# Shaping an antibody Fv against a DUF6504 protein

The target, a DUF6504 domain-containing protein from Chloroflexota: MTRLLQPAERITVDLEDGAPVRFVWRGRDHRVLYLVNRWRADAEWWRVRQWREHYKLITDSGLLLVIYYDLSREAWYVQQVYD

The starting antibody Fv: VH: EVQLVESGGGLVQPGGSLRLSCAASGFTISNYEMHWVRQAPGKGLEWVAYINIEGGSTSYADSVKGRFTISADTSKNTAYLQMNSLRAEDTAVYYCARLIVGAIPRLGDDGDYWGQGTLVTVSS VL: DIQMTQSPSSLSASVGDRVTITCRASQSSLYYRAWYQQKPGKAPKLLIYSAKRLASGVPSRFSGSRSGTDFTLTISSLQPEDFATYYCQQSYFGFLITFGQGTKVEIK

A model of the two together, with the target as the first chain:
Amino acid sequence: MTRLLQPAERITVDLEDGAPVRFVWRGRDHRVLYLVNRWRADAEWWRVRQWREHYKLITDSGLLLVIYYDLSREAWYVQQVYD
Amino acid sequence: EVQLVESGGGLVQPGGSLRLSCAASGFTISNYEMHWVRQAPGKGLEWVAYINIEGGSTSYADSVKGRFTISADTSKNTAYLQMNSLRAEDTAVYYCARLIVGAIPRLGDDGDYWGQGTLVTVSS
Amino acid sequence: DIQMTQSPSSLSASVGDRVTITCRASQSSLYYRAWYQQKPGKAPKLLIYSAKRLASGVPSRFSGSRSGTDFTLTISSLQPEDFATYYCQQSYFGFLITFGQGTKVEIK
């Protein structure tokens, strides 16, 4: 089961060579263990192009989730959590 | 064992079309980014396009945007590059590749794999 | 925006030499970096990923480092099988993938 967060929740992310390796979400520290998938979303057909880089991740805290970087906002968000 | 096998290269006139295939085995392509990279004779590597099926995303180099289309058929575990309006500068060996995605270990196989390449020649 | 300069374009060296190849990129902590080796008639082979991590099966004489926008490939003691062309690669979130122009390492 998956929960889409509406609105997406802003987070603080630590990077290693451009990749998210750790983040703080809802006051808890989560270390990234594995990448499941990565993709770019591009929503250009009716407005200013939106560029988001999505990461589907497994964490040391037992989460499976999607976070993304929004290039226009220069910020990271949690979008979706899997149960 | 992971393998990538390209096919569909050949000689074509300017303005013509070709479709390249990249047959994958040893992994499921829907779980990875699949890339095309080309190399003109005596020149360096140039990234061309990628697809991620789960995310529904594609991207193209500016040099091919509007002329090339990357796609995939998951039932055949195969990626494709449709090349239209071919030009002499598109002459190259075309590789398909599954690239390592950075500092995070991928769940499952985390290898970098390339096919042997297929030659496309655009000439009158 | 996405400018990457690889140097030198070629070099001549002897077996046993220390070899250093450099790529300079736009300033950004968001860029992923790798190094590839290619021999004539073959597909490229990954040597270094994530700027400094050694790919599986790659000898320890290969190393990578990053200082700001510069990243380097070093071969500590060149071997006969190391004469090849080397490419740096970078990407910005997987959609701005760029290879350097290449460095051909030749026998002196």

The site is mostly β-strand. In the starting design, CDR-H3 lies along target Tyr34 and Leu35, while CDR-H1 and CDR-H2 meet the stretch from Asn37 to Arg40. VL reaches the acidic pair Glu16 and Asp17 and a largely hydrophobic patch containing Trp51, Tyr69, Leu71 and Trp76.

All structures and binding effects here are inferred by computation, not observed in experiments. Antibody residues are marked VH or VL and numbered sequentially along each chain; unmarked residues belong to the target. Each design is built from, and compared with, the current lead, the best so far.

## The heavy-chain loops and their light-chain neighbours

What does VH G55A/T58N/L107I with VL Y92F do to the starting design?

Result: The combination is predicted to diminish binding. VH Ile107 and VL Phe92 keep their predecessors' contacts, and VH Ala55 packs against Trp39, while VH Asn58 loses a faint touch on Arg40. Elsewhere, VH Glu54 loses its salt bridge to Lys56 and CDR-H3 loosens against Leu35 and Glu16, which may account for the decline.

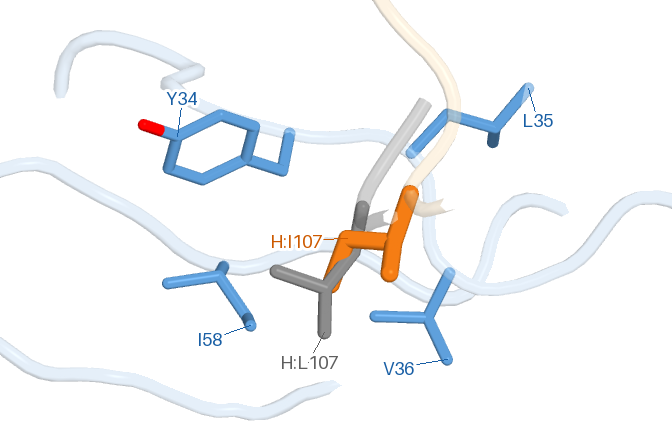
VH L107I beside target Tyr34, Leu35, Val36 and Ile58, with the old side chain gray, the new one orange and the target's residues blue. The close-ups each come from a single predicted structure, whose polar contacts are dashed; the text follows the consensus of the predictions, so the two can differ.

What happens when VH G102T gives this CDR-H3 position a side chain?

Result: It is predicted to boost binding, and the design becomes the current lead. The glycine has no steady contact, and threonine only brushes Ala19, Leu35 and Arg38. The VL Gly94 backbone gains a hydrogen bond to Arg38, but VH Val101 and VH Ala103 lose packing. The contacts leave the gain unclear; replacing flexible glycine may steady the loop.

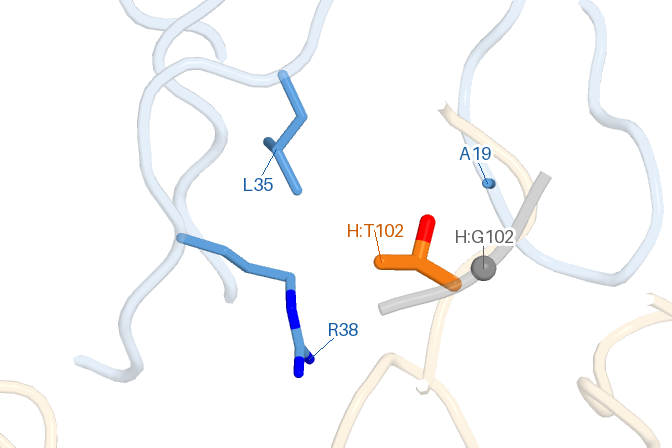
VH G102T near target Ala19, Leu35 and Arg38.

How does VH E54D/G55M/I100K with VL L30H fare?

Result: Predicted binding is boosted, so these substitutions join VH Thr102 in the current lead. The shorter VH Asp54 keeps the hydrogen bond to Asn37 but loses the Lys56 salt bridge. VH Met55 packs on Trp39, VL His30 settles against Leu15, and VH position 100 stays clear of the target. The added packing plausibly helps, though no single substitution can be credited.

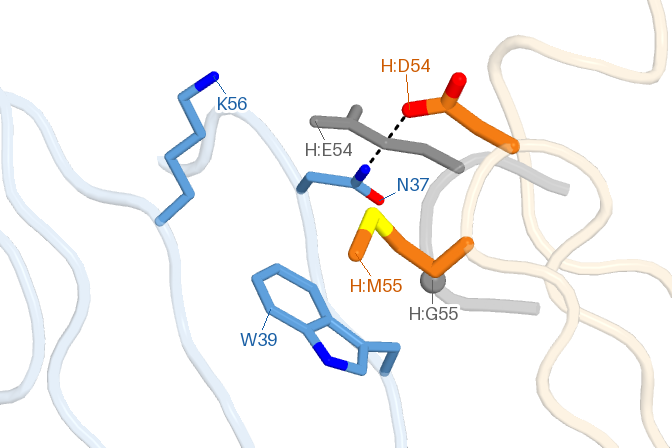
VH E54D/G55M with target Asn37, Trp39 and Lys56.

And VH S59E/T102A/I104V, which alters both CDR-H2 and CDR-H3?

Result: Binding is predicted to stay about the same, and the current lead is retained. VH Glu59 loses serine's hydrogen bond to Arg40, despite its complementary charge. VH Ala102 only skims the target, as threonine does. VH Val104 gives up Ala19, Pro20 and Tyr55 but gains Val21 and holds Val32, Tyr34 and Leu35, perhaps enough of this hydrophobic patch.

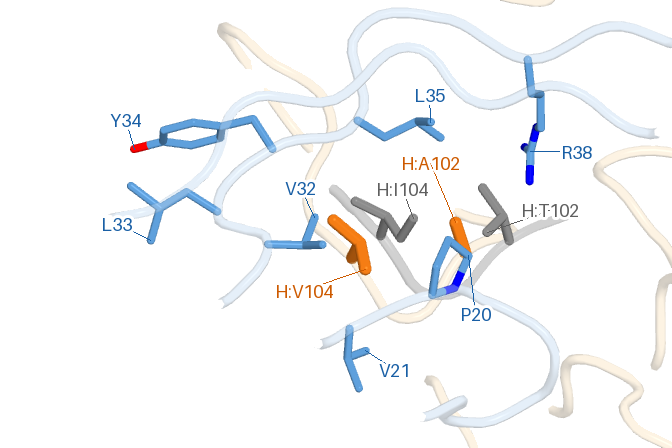
VH I104V/T102A among target Pro20, Val21, Val32, Tyr34, Leu35 and Arg38.

What follows from VH Y50M/N52D in CDR-H2 with VL G94R in CDR-L3?

Result: This design is predicted to diminish binding sharply. VH Met50 loses tyrosine's packing on Arg40. VH Asn52 hydrogen-bonds to Asn37 and the Arg38 backbone and packs on Trp39; aspartate does none of this, and its side chain cannot donate to a backbone carbonyl. VL Arg94 trades a backbone hydrogen bond with Arg38 for close contact between like charges. Any of these could contribute.

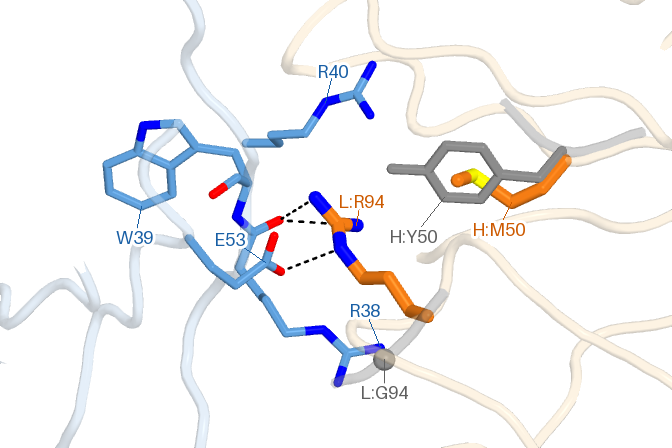
VL G94R and VH Y50M near target Arg38, Trp39, Arg40 and Glu53, with the old binder laid onto the new pose.

## CDR-H3 and CDR-L3 across the sheet

What is the effect of VH I104T/L107M with VL F93H/L96G?

Result: Predicted binding is diminished. The smaller, more polar VH Thr104 packs only on Tyr34 and Leu35, and VH Met107 loses the backbone hydrogen bond to Leu35. VL His93 keeps phenylalanine's partners and adds hydrogen bonds, while VL Gly96 just grazes Arg40. The shrunken hydrophobic contact of CDR-H3 is a likely cause.

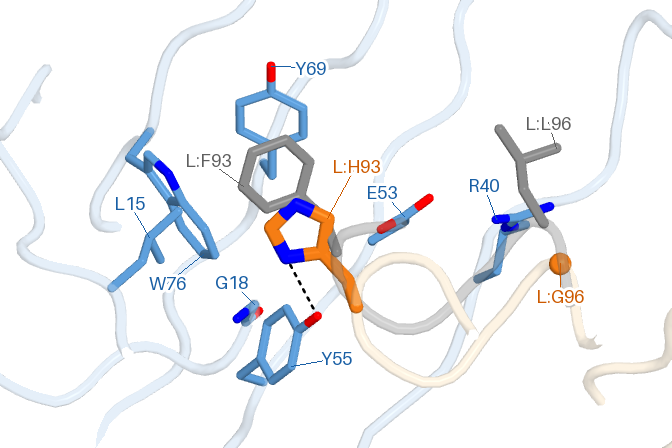
VL F93H/L96G with target Leu15, Gly18, Arg40, Glu53, Tyr55, Tyr69 and Trp76.

Where does VH T102I/R106W with VL S50K take the current lead?

Result: These substitutions are predicted to diminish binding. VH Ile102 packs on Ala19, Leu35, Arg38 and Tyr55, and VH Trp106 spreads from Leu35 to Arg38. In CDR-L2, however, VL Lys50 lies against Asp17 without serine's hydrogen bond, and VL Arg53 loses its salt bridge to Glu16. Extra packing apparently need not repay lost polar pairings.

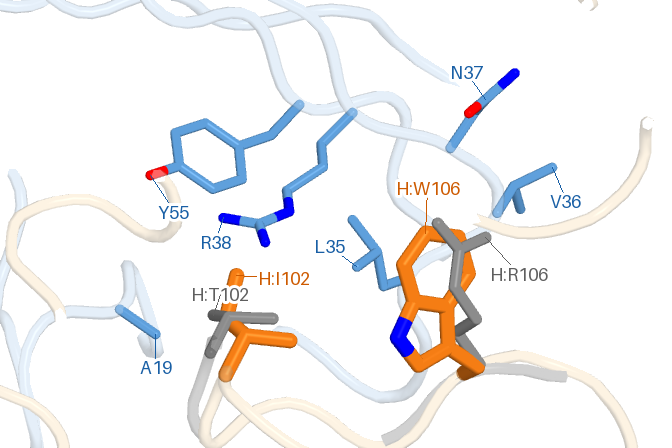
VH R106W/T102I beside target Ala19, Leu35, Val36, Asn37, Arg38 and Tyr55.

What about VL F93I alone, in CDR-L3?

Result: Little change in binding is predicted, so phenylalanine stays. Its ring packs on Leu15, Tyr69 and Trp76, and its backbone hydrogen-bonds to Tyr55. Isoleucine keeps Tyr69 and adds Glu53, which also gains a hydrogen bond from the VL Gly94 backbone. An aromatic ring seems dispensable here.

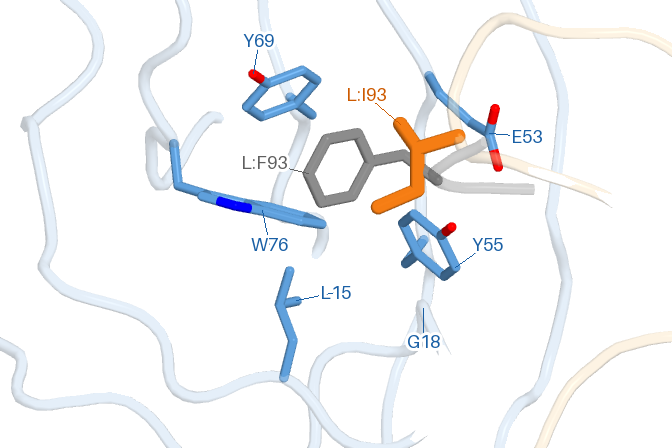
VL F93I among target Leu15, Glu53, Tyr55, Tyr69 and Trp76.

How does the isomeric substitution, VL F93L, compare with the current lead?

Result: It leaves predicted binding essentially unchanged. Leucine preserves the Tyr55 hydrogen bond and the packing on Tyr69 and Trp76, letting go of Leu15. The patch appears to accept hydrophobic side chains of several shapes.

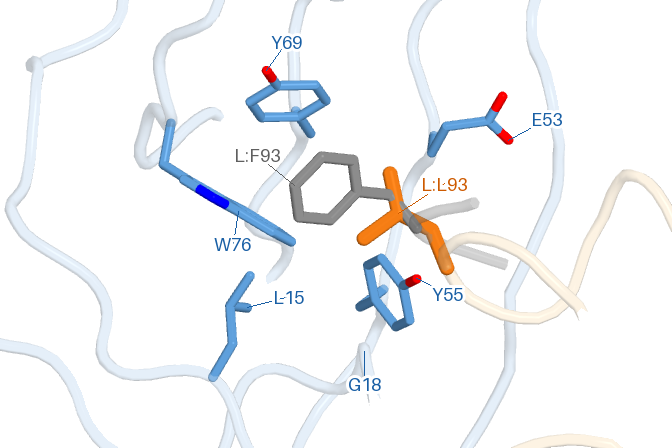
VL F93L among target Leu15, Tyr55, Tyr69 and Trp76.

What comes of VH R106E with VL R53S/Y92W/F95L?

Result: The prediction is for diminished binding. VH Glu106 loses arginine's packing on Leu35, and VL Ser53 cannot replace the salt bridge to Glu16. VL Trp92 gains packing on Leu71, but VL Leu95 keeps only Arg40, abandoning Trp51, Glu53 and Leu71. The lost charge pair and the lost ring are both plausible costs.

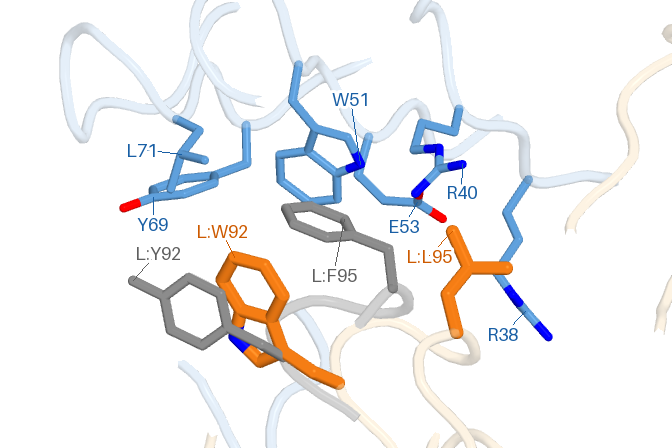
VL F95L/Y92W with target Arg40, Trp51, Glu53, Tyr69 and Leu71.

## CDR-H3 and the light-chain loops

How does the interface respond to VH L107Y with VL Y31H/F93H?

Result: Binding is predicted to hold roughly level, leaving the current lead in place. VH Tyr107 keeps leucine's contacts and reaches Val36 and Ile58. VL His31 remains peripheral, and VL His93 retains Trp76 but exchanges its other contacts for a hydrogen bond to the Gly18 backbone. Gains and losses may cancel.

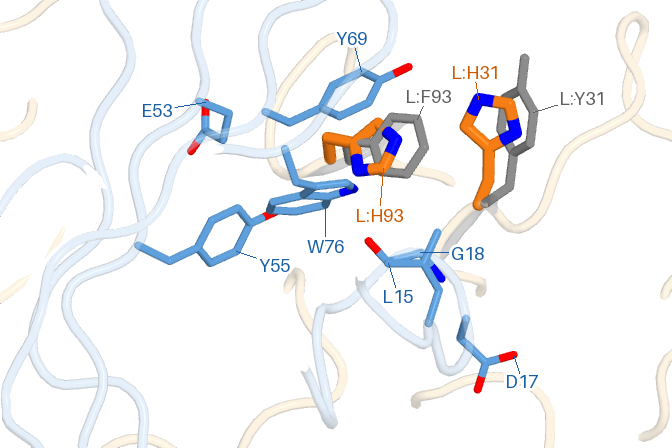
VL F93H/Y31H near target Leu15, Asp17, Gly18, Tyr69 and Trp76.

What does VH M55G/V101L/L107R with VL Y31T bring?

Result: No clear shift in binding is predicted. VH Gly55 loses the Trp39 packing, and VH Arg107 stays on Tyr34 without the backbone bond to Leu35. The VH Leu101 backbone gains a hydrogen bond to Arg38, while VL Thr31 stays marginal. Methionine at VH position 55 thus seems optional, at least in this combination.

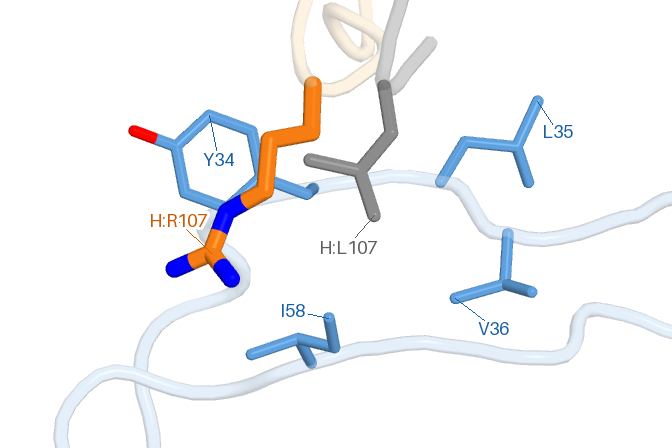
VH L107R beside target Tyr34, Leu35, Val36 and Ile58.

And VH P105V together with VL Y31F/R53K?

Result: Predicted binding is about level with the current lead. VH Val105 maintains proline's backbone hydrogen bond with Leu35 and adds packing on Tyr34. VL Phe31, like tyrosine, only brushes Asp17 and Gly18. VL Lys53 preserves the Glu16 salt bridge, suggesting that either positive side chain serves.

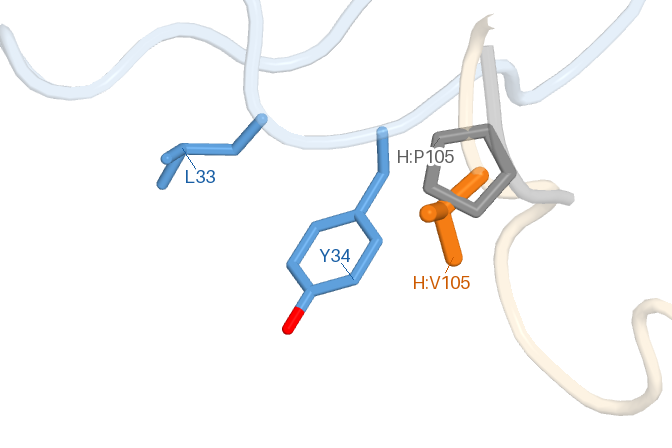
VH P105V next to target Leu33 and Tyr34.

What happens with VL L96Q, a polar substitution in CDR-L3?

Result: It is predicted to be roughly neutral for binding. Neither side chain touches the target steadily, which probably explains the tolerance. Elsewhere, Asp17 swaps a hydrogen bond from VL Ser50 for bonds from the VL Arg33 and VL Ala51 backbones.

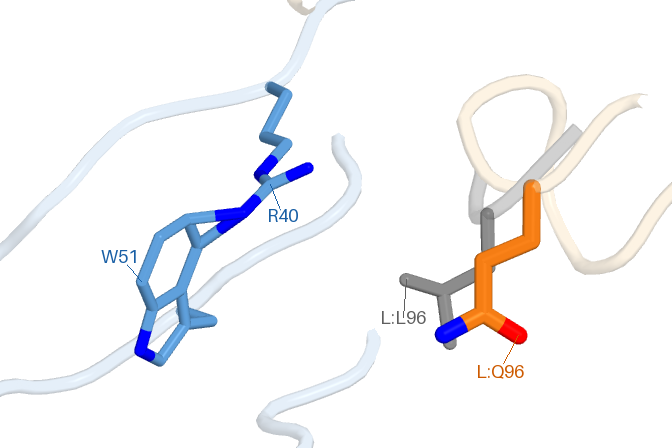
VL L96Q with target Arg40 and Trp51.

What does one more carbon do, in VH V101I?

Result: Binding is predicted to remain much the same. Isoleucine packs against Arg38 where valine only grazes it, but this small addition seems to count for little, and it is not carried forward.

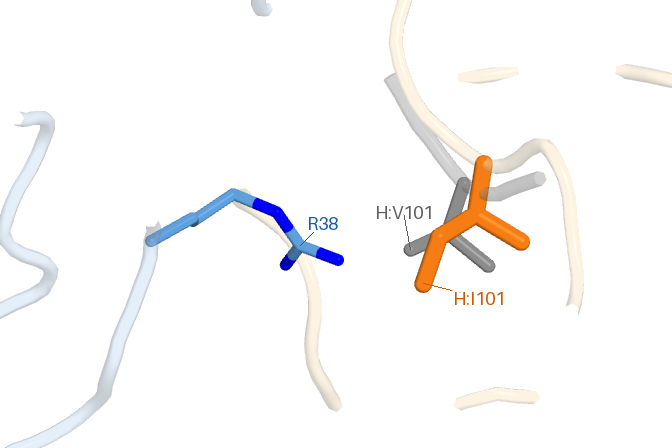
VH V101I beside target Arg38.

How does VH D54E/M55G/T102F with VL G94A turn out?

Result: The set is predicted to diminish binding. VH Glu54 regains the Lys56 salt bridge, while VH Gly55 gives up packing on Trp39. VH Phe102 packs broadly on Ala19, Pro20, Leu35, Arg38 and Tyr55, and VL Ala94 replaces a backbone hydrogen bond to Arg38 with packing. VL also loses contacts with Asp17 and Trp76, so added bulk near Arg38 may displace it.

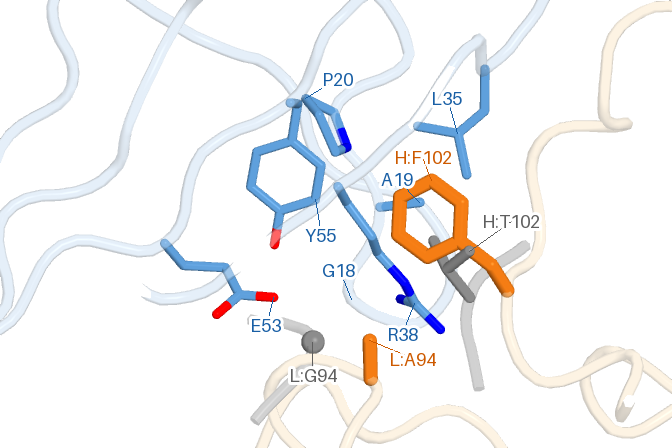
VH T102F and VL G94A around target Ala19, Pro20, Leu35, Arg38 and Tyr55.

## The region around target Glu16 and Asp17

What is the outcome of VH V101L/A103P with VL Y31S?

Result: This design is predicted to boost binding and becomes the current lead. VH Pro103 packs on Glu16 and Ala19, which alanine only skims. VH Pro105 gains packing on Tyr34, although VH Leu107 loses its backbone bond to Leu35. VH Leu101 and VL Ser31 touch as lightly as their predecessors. The new proline may help by stiffening the loop and filling space, but it is not tested alone.

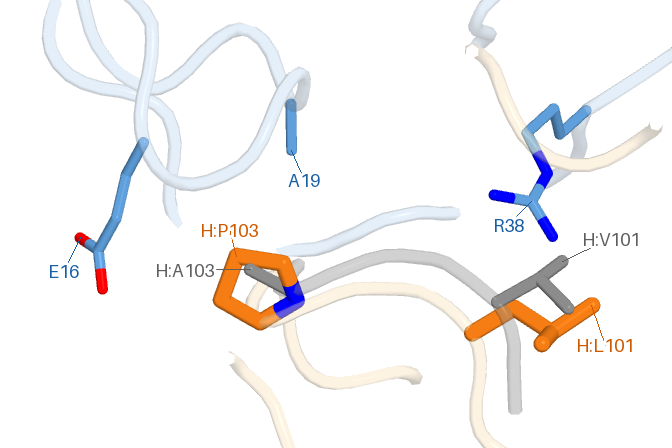
VH A103P/V101L with target Glu16, Ala19 and Arg38.

What does VH D54N/S59T with VL Y32I/A51S do from here?

Result: Predicted binding hardly moves, and the current lead stands. VH Asn54 and VH Thr59 lose the hydrogen bonds to Asn37 and Arg40, respectively. VL Ile32 keeps its backbone bond to Asp17 and adds packing from Asp17 to Ala19. VL Ser51 gains a side-chain hydrogen bond to Asp17 as VL Ser50 loses its own. The VL gains may offset the VH losses.

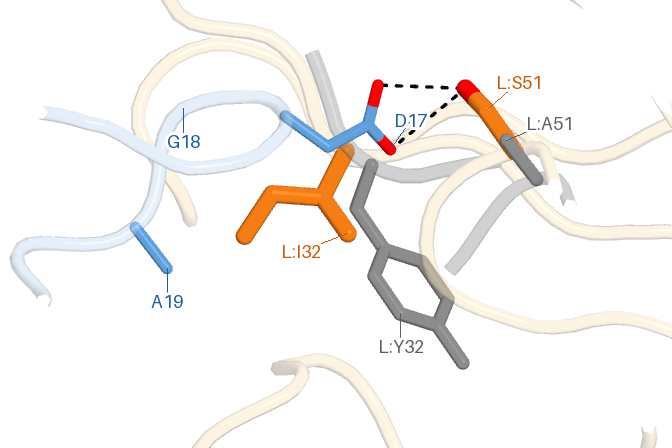
VL Y32I/A51S against target Asp17, Gly18 and Ala19.

## The whole interface

The best design carries VH E54D/G55M/I100K/V101L/G102T/A103P and VL L30H/Y31S. Together these are predicted to boost binding greatly over the start, with a confidently modelled interface.

Its sequence: VH: EVQLVESGGGLVQPGGSLRLSCAASGFTISNYEMHWVRQAPGKGLEWVAYINIDMGSTSYADSVKGRFTISADTSKNTAYLQMNSLRAEDTAVYYCARLKLTPIPRLGDDGDYWGQGTLVTVSS VL: DIQMTQSPSSLSASVGDRVTITCRASQSSHSYRAWYQQKPGKAPKLLIYSAKRLASGVPSRFSGSRSGTDFTLTISSLQPEDFATYYCQQSYFGFLITFGQGTKVEIK

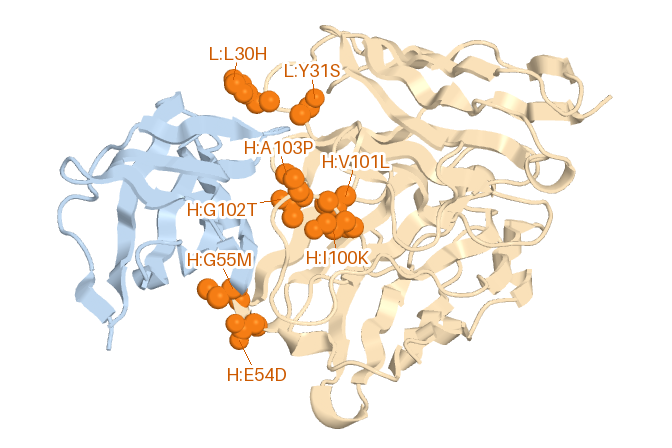
The final complex, with the target pale blue, the binder pale orange and the side chains that differ from the start as orange spheres.

The predictions favor a CDR-H3 that lays hydrophobic side chains over Val32, Tyr34 and Leu35. VH Ile104 is central, with VH Pro105 pairing its backbone with Leu35, VH Leu107 covering Tyr34, and VH Pro103 resting on Glu16 and Ala19. At VH position 102, threonine is preferred to glycine; bulkier residues appear only in designs with diminished predicted binding.

Along Asn37 to Arg40, the predictions favor matched polar partners: VH Asn52 for hydrogen bonds and the acidic VH Glu33 for Arg38, with VL Gly94 left small and uncharged. Glu16 and Asp17 are served by positive side chains at VL positions 53 and 66 and by hydrogen bonds from CDR-L1 and CDR-L2. In CDR-L3, the ring of VL Phe95 covers Arg40 and Trp51, whereas VL position 93 accepts phenylalanine, leucine or isoleucine.

Most of the warnings come from combined substitutions, so they are tentative. The predictions argue against disrupting the VH Asn52 hydrogen bonds, placing positive charge against Arg38, losing the Glu16 salt bridge, making VH position 104 polar, and adding bulk merely to touch more of the target.